The binder covers a patch of helices and loops on the antitoxin Xre/MbcA/ParS-like toxin-binding domain-containing protein from Halomonas. This surface mixes hydrophobic side chains with acidic ones, and the binder meets it mainly through its first two helices.

Target sequence: MSRQRYTEEFKVEAIKQVTERGHPVAEVVDAEAVLDYVVNVFEDADIAREWLHCEVPALSGSRPMDLLGTSRGRQSIREALGKIECGEFS

Starting binder sequence: SLELLVRKILESLREGNEKRARAFIQFFLSKLYKMGLFEEIKEASREEGEKILEEVLSQPKVREALKAGTGGKYTPEDKKEVRRDLYEAIKASQ

Co-folded model of the target and the binder:
Amino acid sequence: MSRQRYTEEFKVEAIKQVTERGHPVAEVVDAEAVLDYVVNVFEDADIAREWLHCEVPALSGSRPMDLLGTSRGRQSIREALGKIECGEFS
Amino acid sequence: SLELLVRKILESLREGNEKRARAFIQFFLSKLYKMGLFEEIKEASREEGEKILEEVLSQPKVREALKAGTGGKYTPEDKKEVRRDLYEAIKASQ
């Protein structure tokens, strides 16, 4: 299974959920940037995809996939990833 | 899978890659959360919380992952290090 092809399928699936709710193009672009950040943090597309569907304590038990559709939700994801990268909480 | 995350945690620790270790530790916490164990450990005493983690880390598939994460040079201290890091991450969580 190609890691490149799997990464693209993962992003297409996640972006489709955002586009199916009629969001502006700018919101879709921002969601794609967040998804790229998730993959960057975990360095593994399979793990990143799994994380997106898991209830995350740092997000008050929310699934990141469910937060992608709003600017506030995307900011929450970015903050969680940023804290992982800098170690401010663990 | 839980065992994959344990392997990634230990590999990252052995390489000195703290950022990657933190990422996989945080993901491991999400797994514990789904299992109902995160809150149980967070509310427990240190002794009780670490005992719960020890049981999780002693499952056969997790033991195999610990060995893989060390390149076959696994020692019991590796498990204790992972257990301690997981416990501290749970207690540091909001």
């Amino acid at each position: 299974m190609s890691r490149q092809r799997y990464t693209e399928e993962f992003k297409v699936e996640a972006i489709k959920q955002v586009t199916e709710r009629g969001h502006p193009v700018a919101e879709v672009v921002d969601a794609e940037a967040v998804l790229d950040y998730v993959v960057n943090v975990f360095e593994d597309a399979d793990i990143a995809r799994e994380w997106l569907h898991c209830e995350v304590p740092a997000l008050s038990g929310s699934r990141p996939m469910d937060l992608l559709g709003t600017s506030r939700g995307r900011q929450s994801i970015r903050e969680a990833l940023g804290k992982i990268e800098c170690g401010e909480f663990s | 899978s839980l065992e994959l995350l344990v392997r990634k945690i230990l590999e990252s620790l052995r390489e000195g890659n703290e950022k990657r270790a933190r990422a996989f530790i945080q993901f491991f916490l999400s797994k514990l959360y789904k299992m109902g164990l995160f809150e149980e450990i967070k509310e427990a005493s240190r002794e009780e919380g670490e005992k719960i983690l020890e049981e999780v880390l002693s499952q056969p598939k997790v033991r195999e992952a610990l060995k893989a994460g060390t390149g076959g040079k696994y020692t019991p201290e590796d498990k204790k290090e992972v257990r301690r890091d997981l416990y501290e991450a749970i207690k540091a969580s909001q």

Every structure and binding effect described here is predicted by computation rather than measured. Substitutions are always in the binder, and each design is compared with the parent sequence, the best one so far.

## Design 1

What happens when K19E and Y33L are made in helix 2?

Predicted affinity falls sharply. E19 puts a negative charge beside target E85, where lysine offered a positive one. L33 still touches target E55 and P57 but loses the tyrosine's contact with G61. Charge repulsion and reduced packing may both contribute.

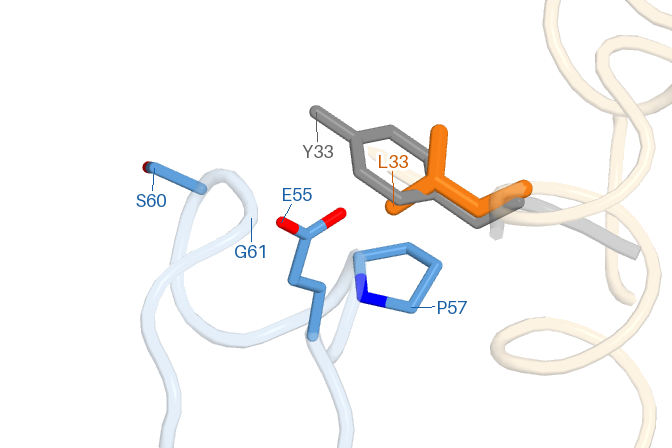
Y33L beside target E55, P57, S60 and G61, with the old side chain gray, the new one orange and target residues blue. These views use one predicted model apiece and draw its polar contacts as dashes; some don't hold up in repeat predictions, and the text doesn't count them.

## Design 2

How does the binder fare with R14K in helix 1 and S30E in helix 2?

The pair is expected to enhance affinity and becomes the parent sequence. S30 hydrogen-bonded to the backbone of target E55, whereas the longer E30 bonds to W51 and lies against P57 and F89. Binder L5 and L29 also gain contacts, while R22 and Y33 lose some. Neither residue at position 14 steadily touches the target, so S30E is the likelier cause.

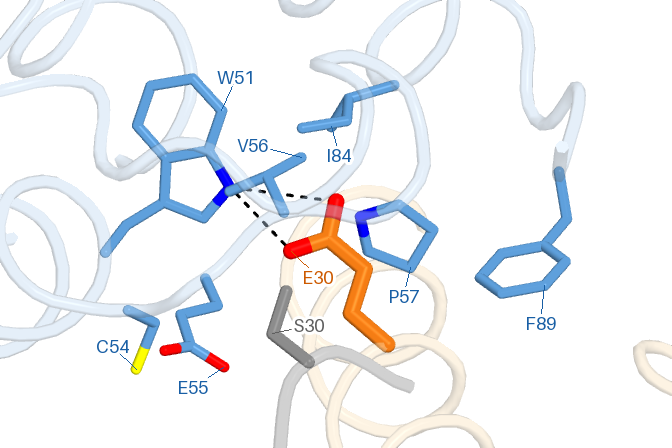
S30E with target W51, P57, F89 and nearby residues.

## Design 3

What do R20F and Y33Q, both in helix 2, do?

They are expected to reduce affinity greatly, and no reliable complex emerges. In the parent, R20 rests against target E43 and Y33 against P57 and F89. Losing either a positive charge near an acid or a ring on a hydrophobic patch could be responsible.

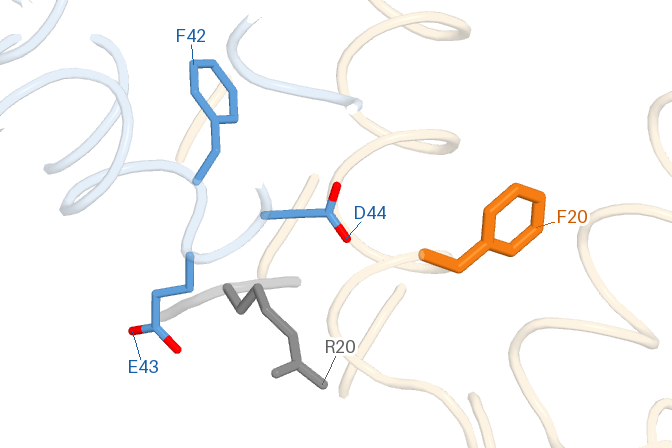
R20F, overlaid on the parent's pose, near target F42, E43 and D44.

## Design 4

What follows from R22M and F27L in helix 2?

A large drop in affinity is predicted, with the binder's placement uncertain. R22 hydrogen-bonded to the backbone of target E85, which methionine's side chain cannot do. F27 touched target F42, I47, E50, W51 and C54, a pocket that leucine may fill less well.

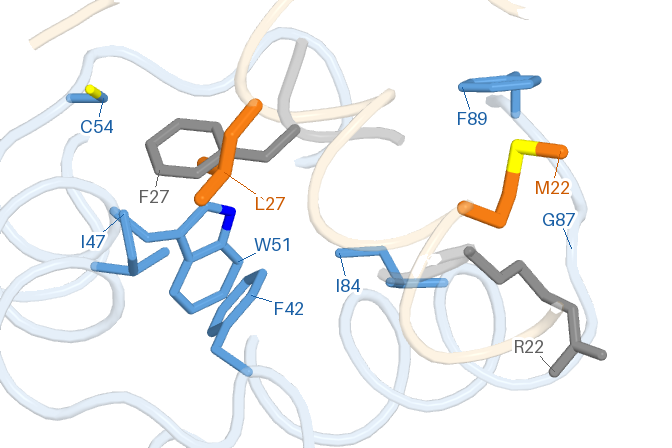
F27L and R22M with target residues including F42, W51, I84 and G87.

## Design 5

What is the effect of Q26M alone, in helix 2?

This substitution is expected to enhance affinity and joins the parent sequence. M26 keeps glutamine's contacts with target I84 and G87 but gives up a hydrogen bond to the F89 backbone. A flexible nonpolar chain apparently suits the surface around I84 well enough to outweigh that bond.

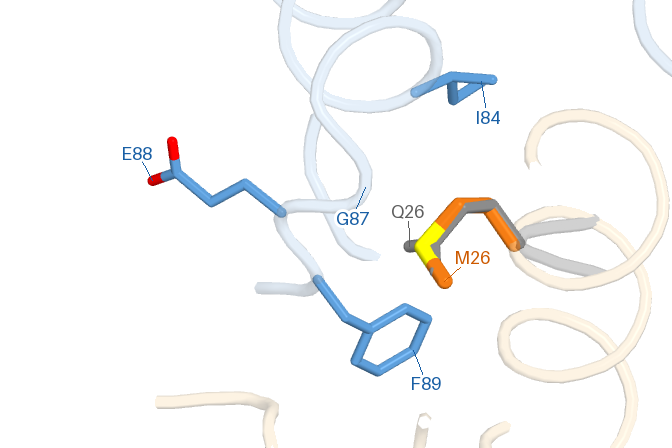
Q26M among target I84, G87, E88 and F89.

## Design 6

How do A23R in helix 2 and P60E in helix 5 affect binding?

Computed affinity is much lower. A23 sat against target V41 and F42. Arginine adds salt bridges to target E43 and E85 and hydrogen bonds to the N40 and V41 backbone, but leaves F42, and binder R22 switches its backbone bond from target E85 to G87. The bulk may disturb a close fit, though P60E, away from the interface, could also matter.

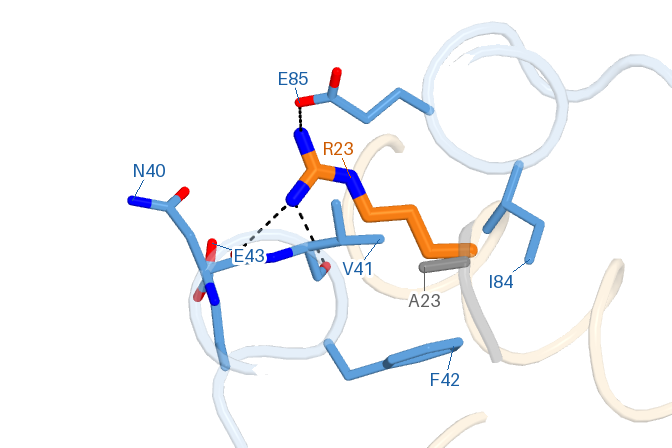
A23R with target N40 to E43, I84 and E85.

## Design 7

What comes of pairing K31R in helix 2 with R83Y in helix 6?

The combination is expected to reduce affinity markedly. K31's salt bridge to target E50 disappears, and R31 only grazes C54. Position 83 has no steady target contact in either form, but it could affect the binder's fold, so the cause remains open.

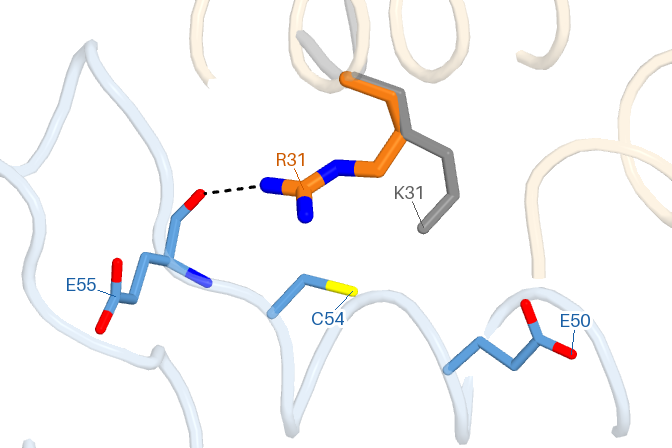
K31R near target E50, C54 and E55.

## Design 8

What results from K8R in helix 1 and Y33G in helix 2?

Predicted binding weakens severely, and the complex cannot be modelled with confidence. K8 formed a salt bridge with target D44 and touched I47. Arginine keeps that charge, whereas glycine removes the ring lying on target P57 and F89 and tends to destabilize helices. Either substitution may contribute.

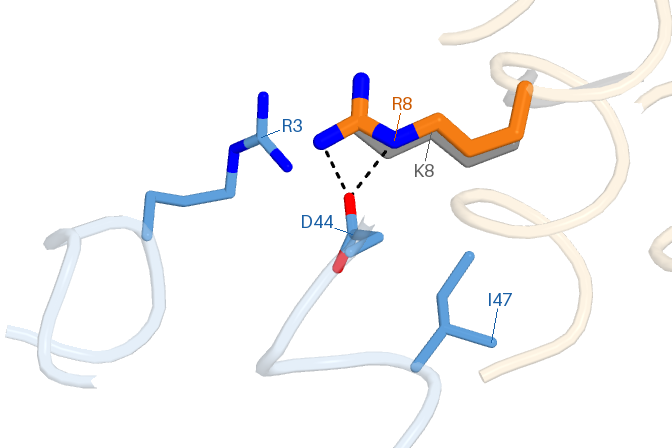
K8R near target R3, D44 and I47.

## Design 9

What if K8R is combined with A23R?

Affinity is expected to drop steeply. R8 keeps the salt bridge to target D44 but loses I47. R23 again trades target F42 for polar contacts, and binder K31 loses its bridge to target E50. Both designs containing A23R fare poorly, suggesting that position 23 needs a small residue, although neither isolates it.

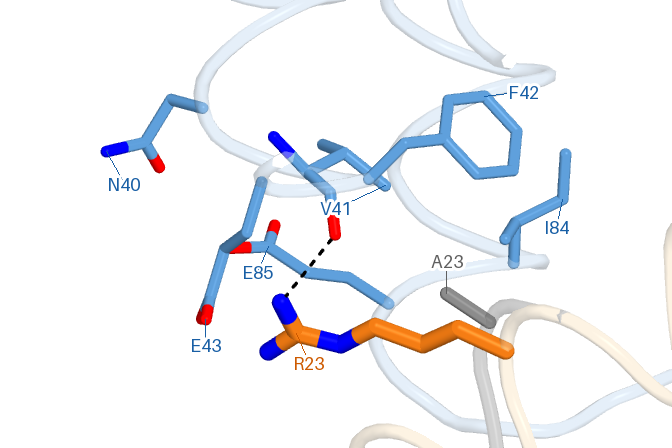
A23R beside target V41, F42, E43, E85 and their neighbors.

## Design 10

How does helix 2 respond to F27I and L29F?

The prediction is a major loss of affinity, without a dependable binding orientation. Branched isoleucine probably cannot reproduce F27's broad contact with the pocket around target F42 and W51. Phenylalanine might also crowd target F89, which L29 touched.

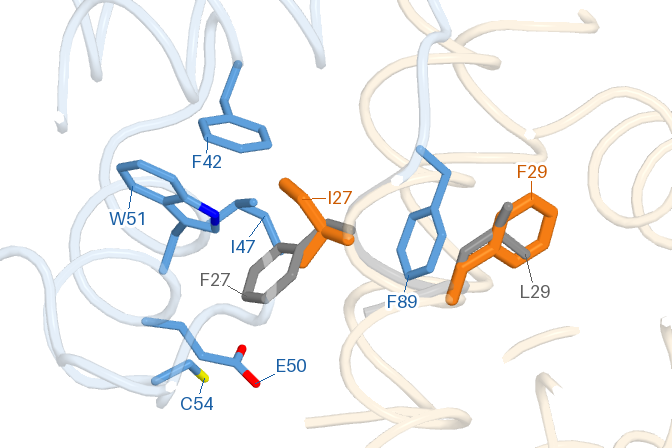
F27I and L29F, overlaid on the parent's pose, with target residues including F42, W51 and F89.

## Design 11

What do K31R and K34Y do together in helix 2?

They are expected to enhance affinity, and both enter the parent sequence. The lysines formed salt bridges with target E50 and E55. Now R31 lies against target C54 and hydrogen-bonds to the E55 backbone, while Y34 covers E55, V56 and P57 and bonds to the G61 backbone. Binder N17 and K19 also engage target E43. Since K31R accompanied a loss in design 7, the tyrosine may drive the gain or help arginine settle.

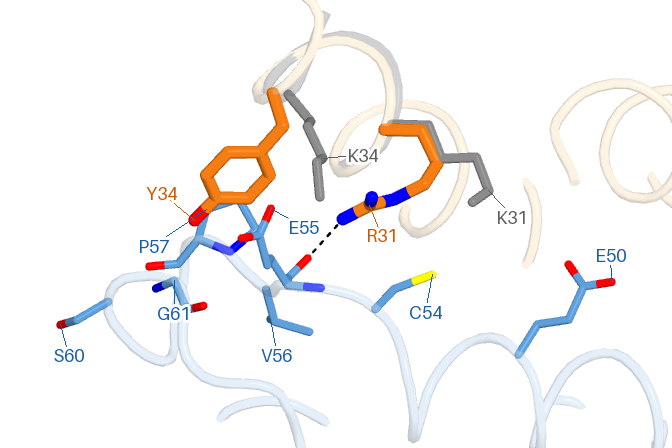
K34Y and K31R with target E50, C54 to P57, S60 and G61.

## Design 12

What does R31L do by itself?

It is expected to reduce affinity drastically, leaving no trustworthy model of the complex. Leucine cannot make arginine's hydrogen bond to the backbone of target E55, and it brings no positive charge to this acidic area. Position 31 seems to need a long, basic side chain.

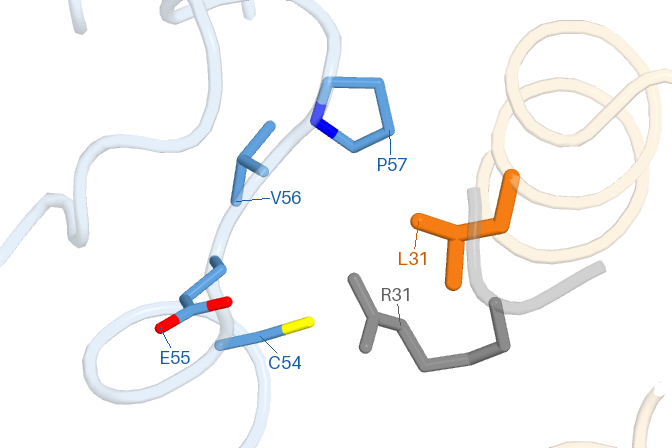
R31L beside target C54, E55, V56 and P57.

## Design 13

What is the outcome of M26A and Y34V?

Modelled affinity declines substantially. A26 keeps target I84 but loses G87. V34 only brushes target E55 and P57, giving up V56 and the bond to G61. Hydrogen bonds from binder N17 and R22 vanish too. Both smaller side chains probably leave useful surface uncovered.

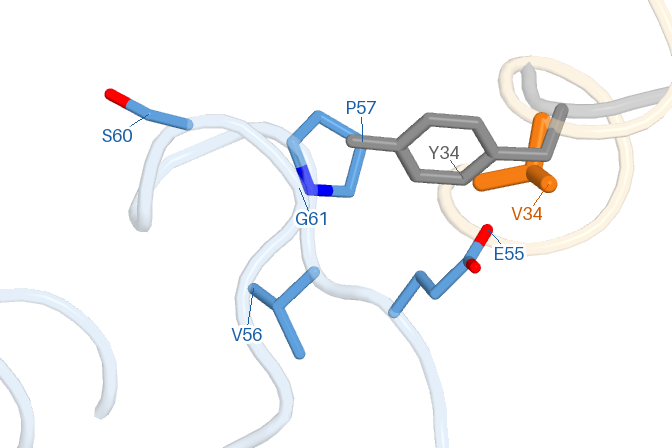
Y34V with target E55, V56, P57, S60 and G61.

## Design 14

How does the binder do with F27V and R31K?

Much weaker binding is predicted, and the binder's position becomes doubtful. Valine is likely too small for F27's pocket around target W51. Lysine keeps R31's charge but may not reproduce its bond to the target E55 backbone. Earlier parents carried K31, which points toward F27V.

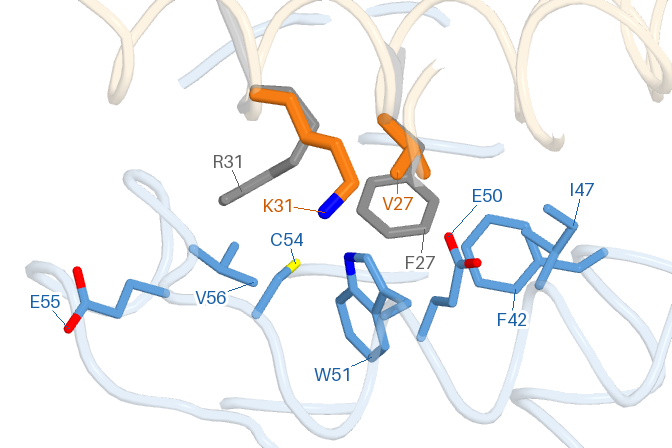
F27V and R31K with target residues including F42, W51, C54 and E55.

## Design 15

What happens with K8R and E30S?

These are expected to reduce affinity heavily, and no convincing complex forms in the prediction. Serine is probably too short to keep E30's bond to target W51 and its contacts with P57 and F89. K8R, beside target D44 and I47, has accompanied a large loss each time, so it may share responsibility.

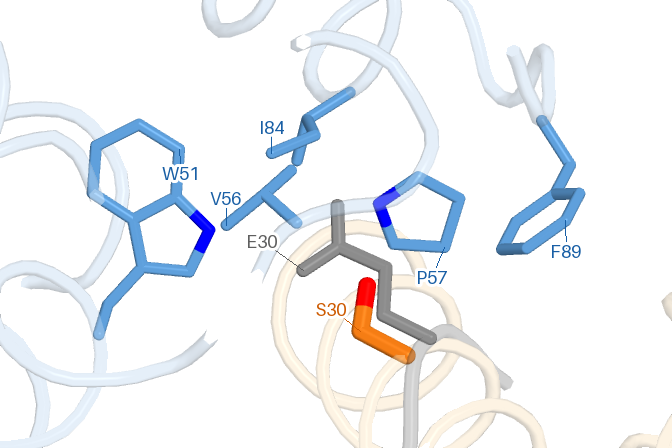
E30S among target W51, V56, P57, I84 and F89.

## Design 16

What is the effect of L4I in helix 1 with R20Q in helix 2?

Predicted affinity decreases. L4 rested on target I47, but the differently branched isoleucine makes only glancing contact with I47 and E50. Q20 replaces arginine's packing against target E43 with hydrogen bonds to the F42 and E43 backbone.

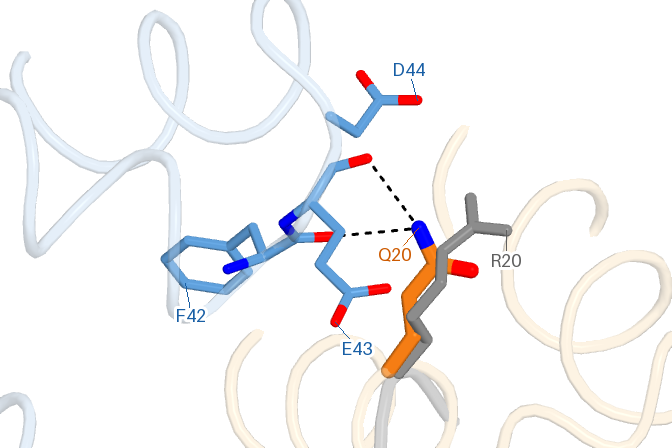
R20Q near target F42, E43 and D44.

## Design 17

What if R20Q is paired with S1Q at the binder's N terminus?

Affinity is expected to stay about the same, and the parent is kept. Q1 loses the backbone hydrogen bond that S1 made to target E50, while Q20 again bonds to the F42 and E43 backbone. R20Q thus appears tolerated, making L4I the likelier cause of the previous decline.

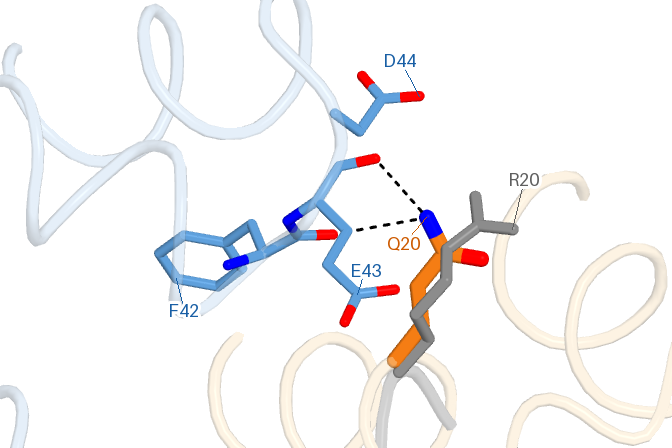
R20Q alongside target F42, E43 and D44.

## What the target wants

Design 11 is the best overall, carrying R14K, Q26M, S30E, K31R and K34Y. Its interface is confidently modelled, and its predicted affinity is far above that of the starting binder.

Final binder sequence: SLELLVRKILESLKEGNEKRARAFIMFFLERLYYMGLFEEIKEASREEGEKILEEVLSQPKVREALKAGTGGKYTPEDKKEVRRDLYEAIKASQ

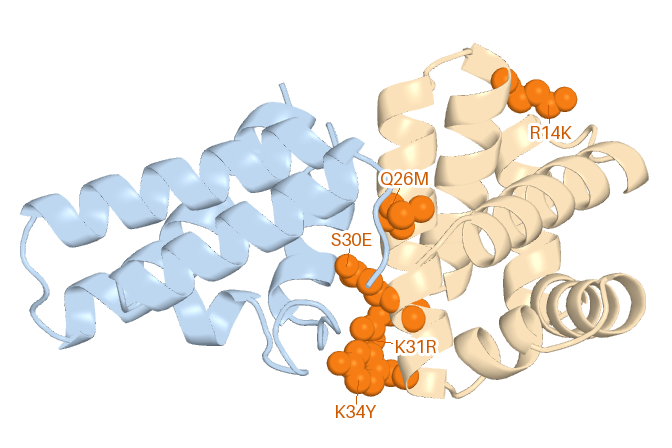
The final complex, with the target pale blue, the binder pale orange and substituted side chains as orange spheres.

The predictions favor a hydrophobic center on binder helix 2: small A23 against target V41 and F42, aromatic F27 in the pocket around F42, I47 and W51, and M26 against I84. Beside it, binder E30 reaches target W51, and binder Y33 and Y34 cover the P57 loop. From helix 1, L4 rests on target I47.

Around this center they favor long, basic binder residues: K8 by target D44, K19 by E43, and R22 and R31 bonding to the backbone of E85 and E55. Binder positions 1 and 20 appear more forgiving.

The predictions argue against leucine at binder position 31 and, less firmly because these substitutions came in pairs, against bulk at 23, an acid at 19, arginine at 8, and smaller side chains at 26, 27, 30, 33 or 34. Extra salt bridges alone do not ensure better predicted binding.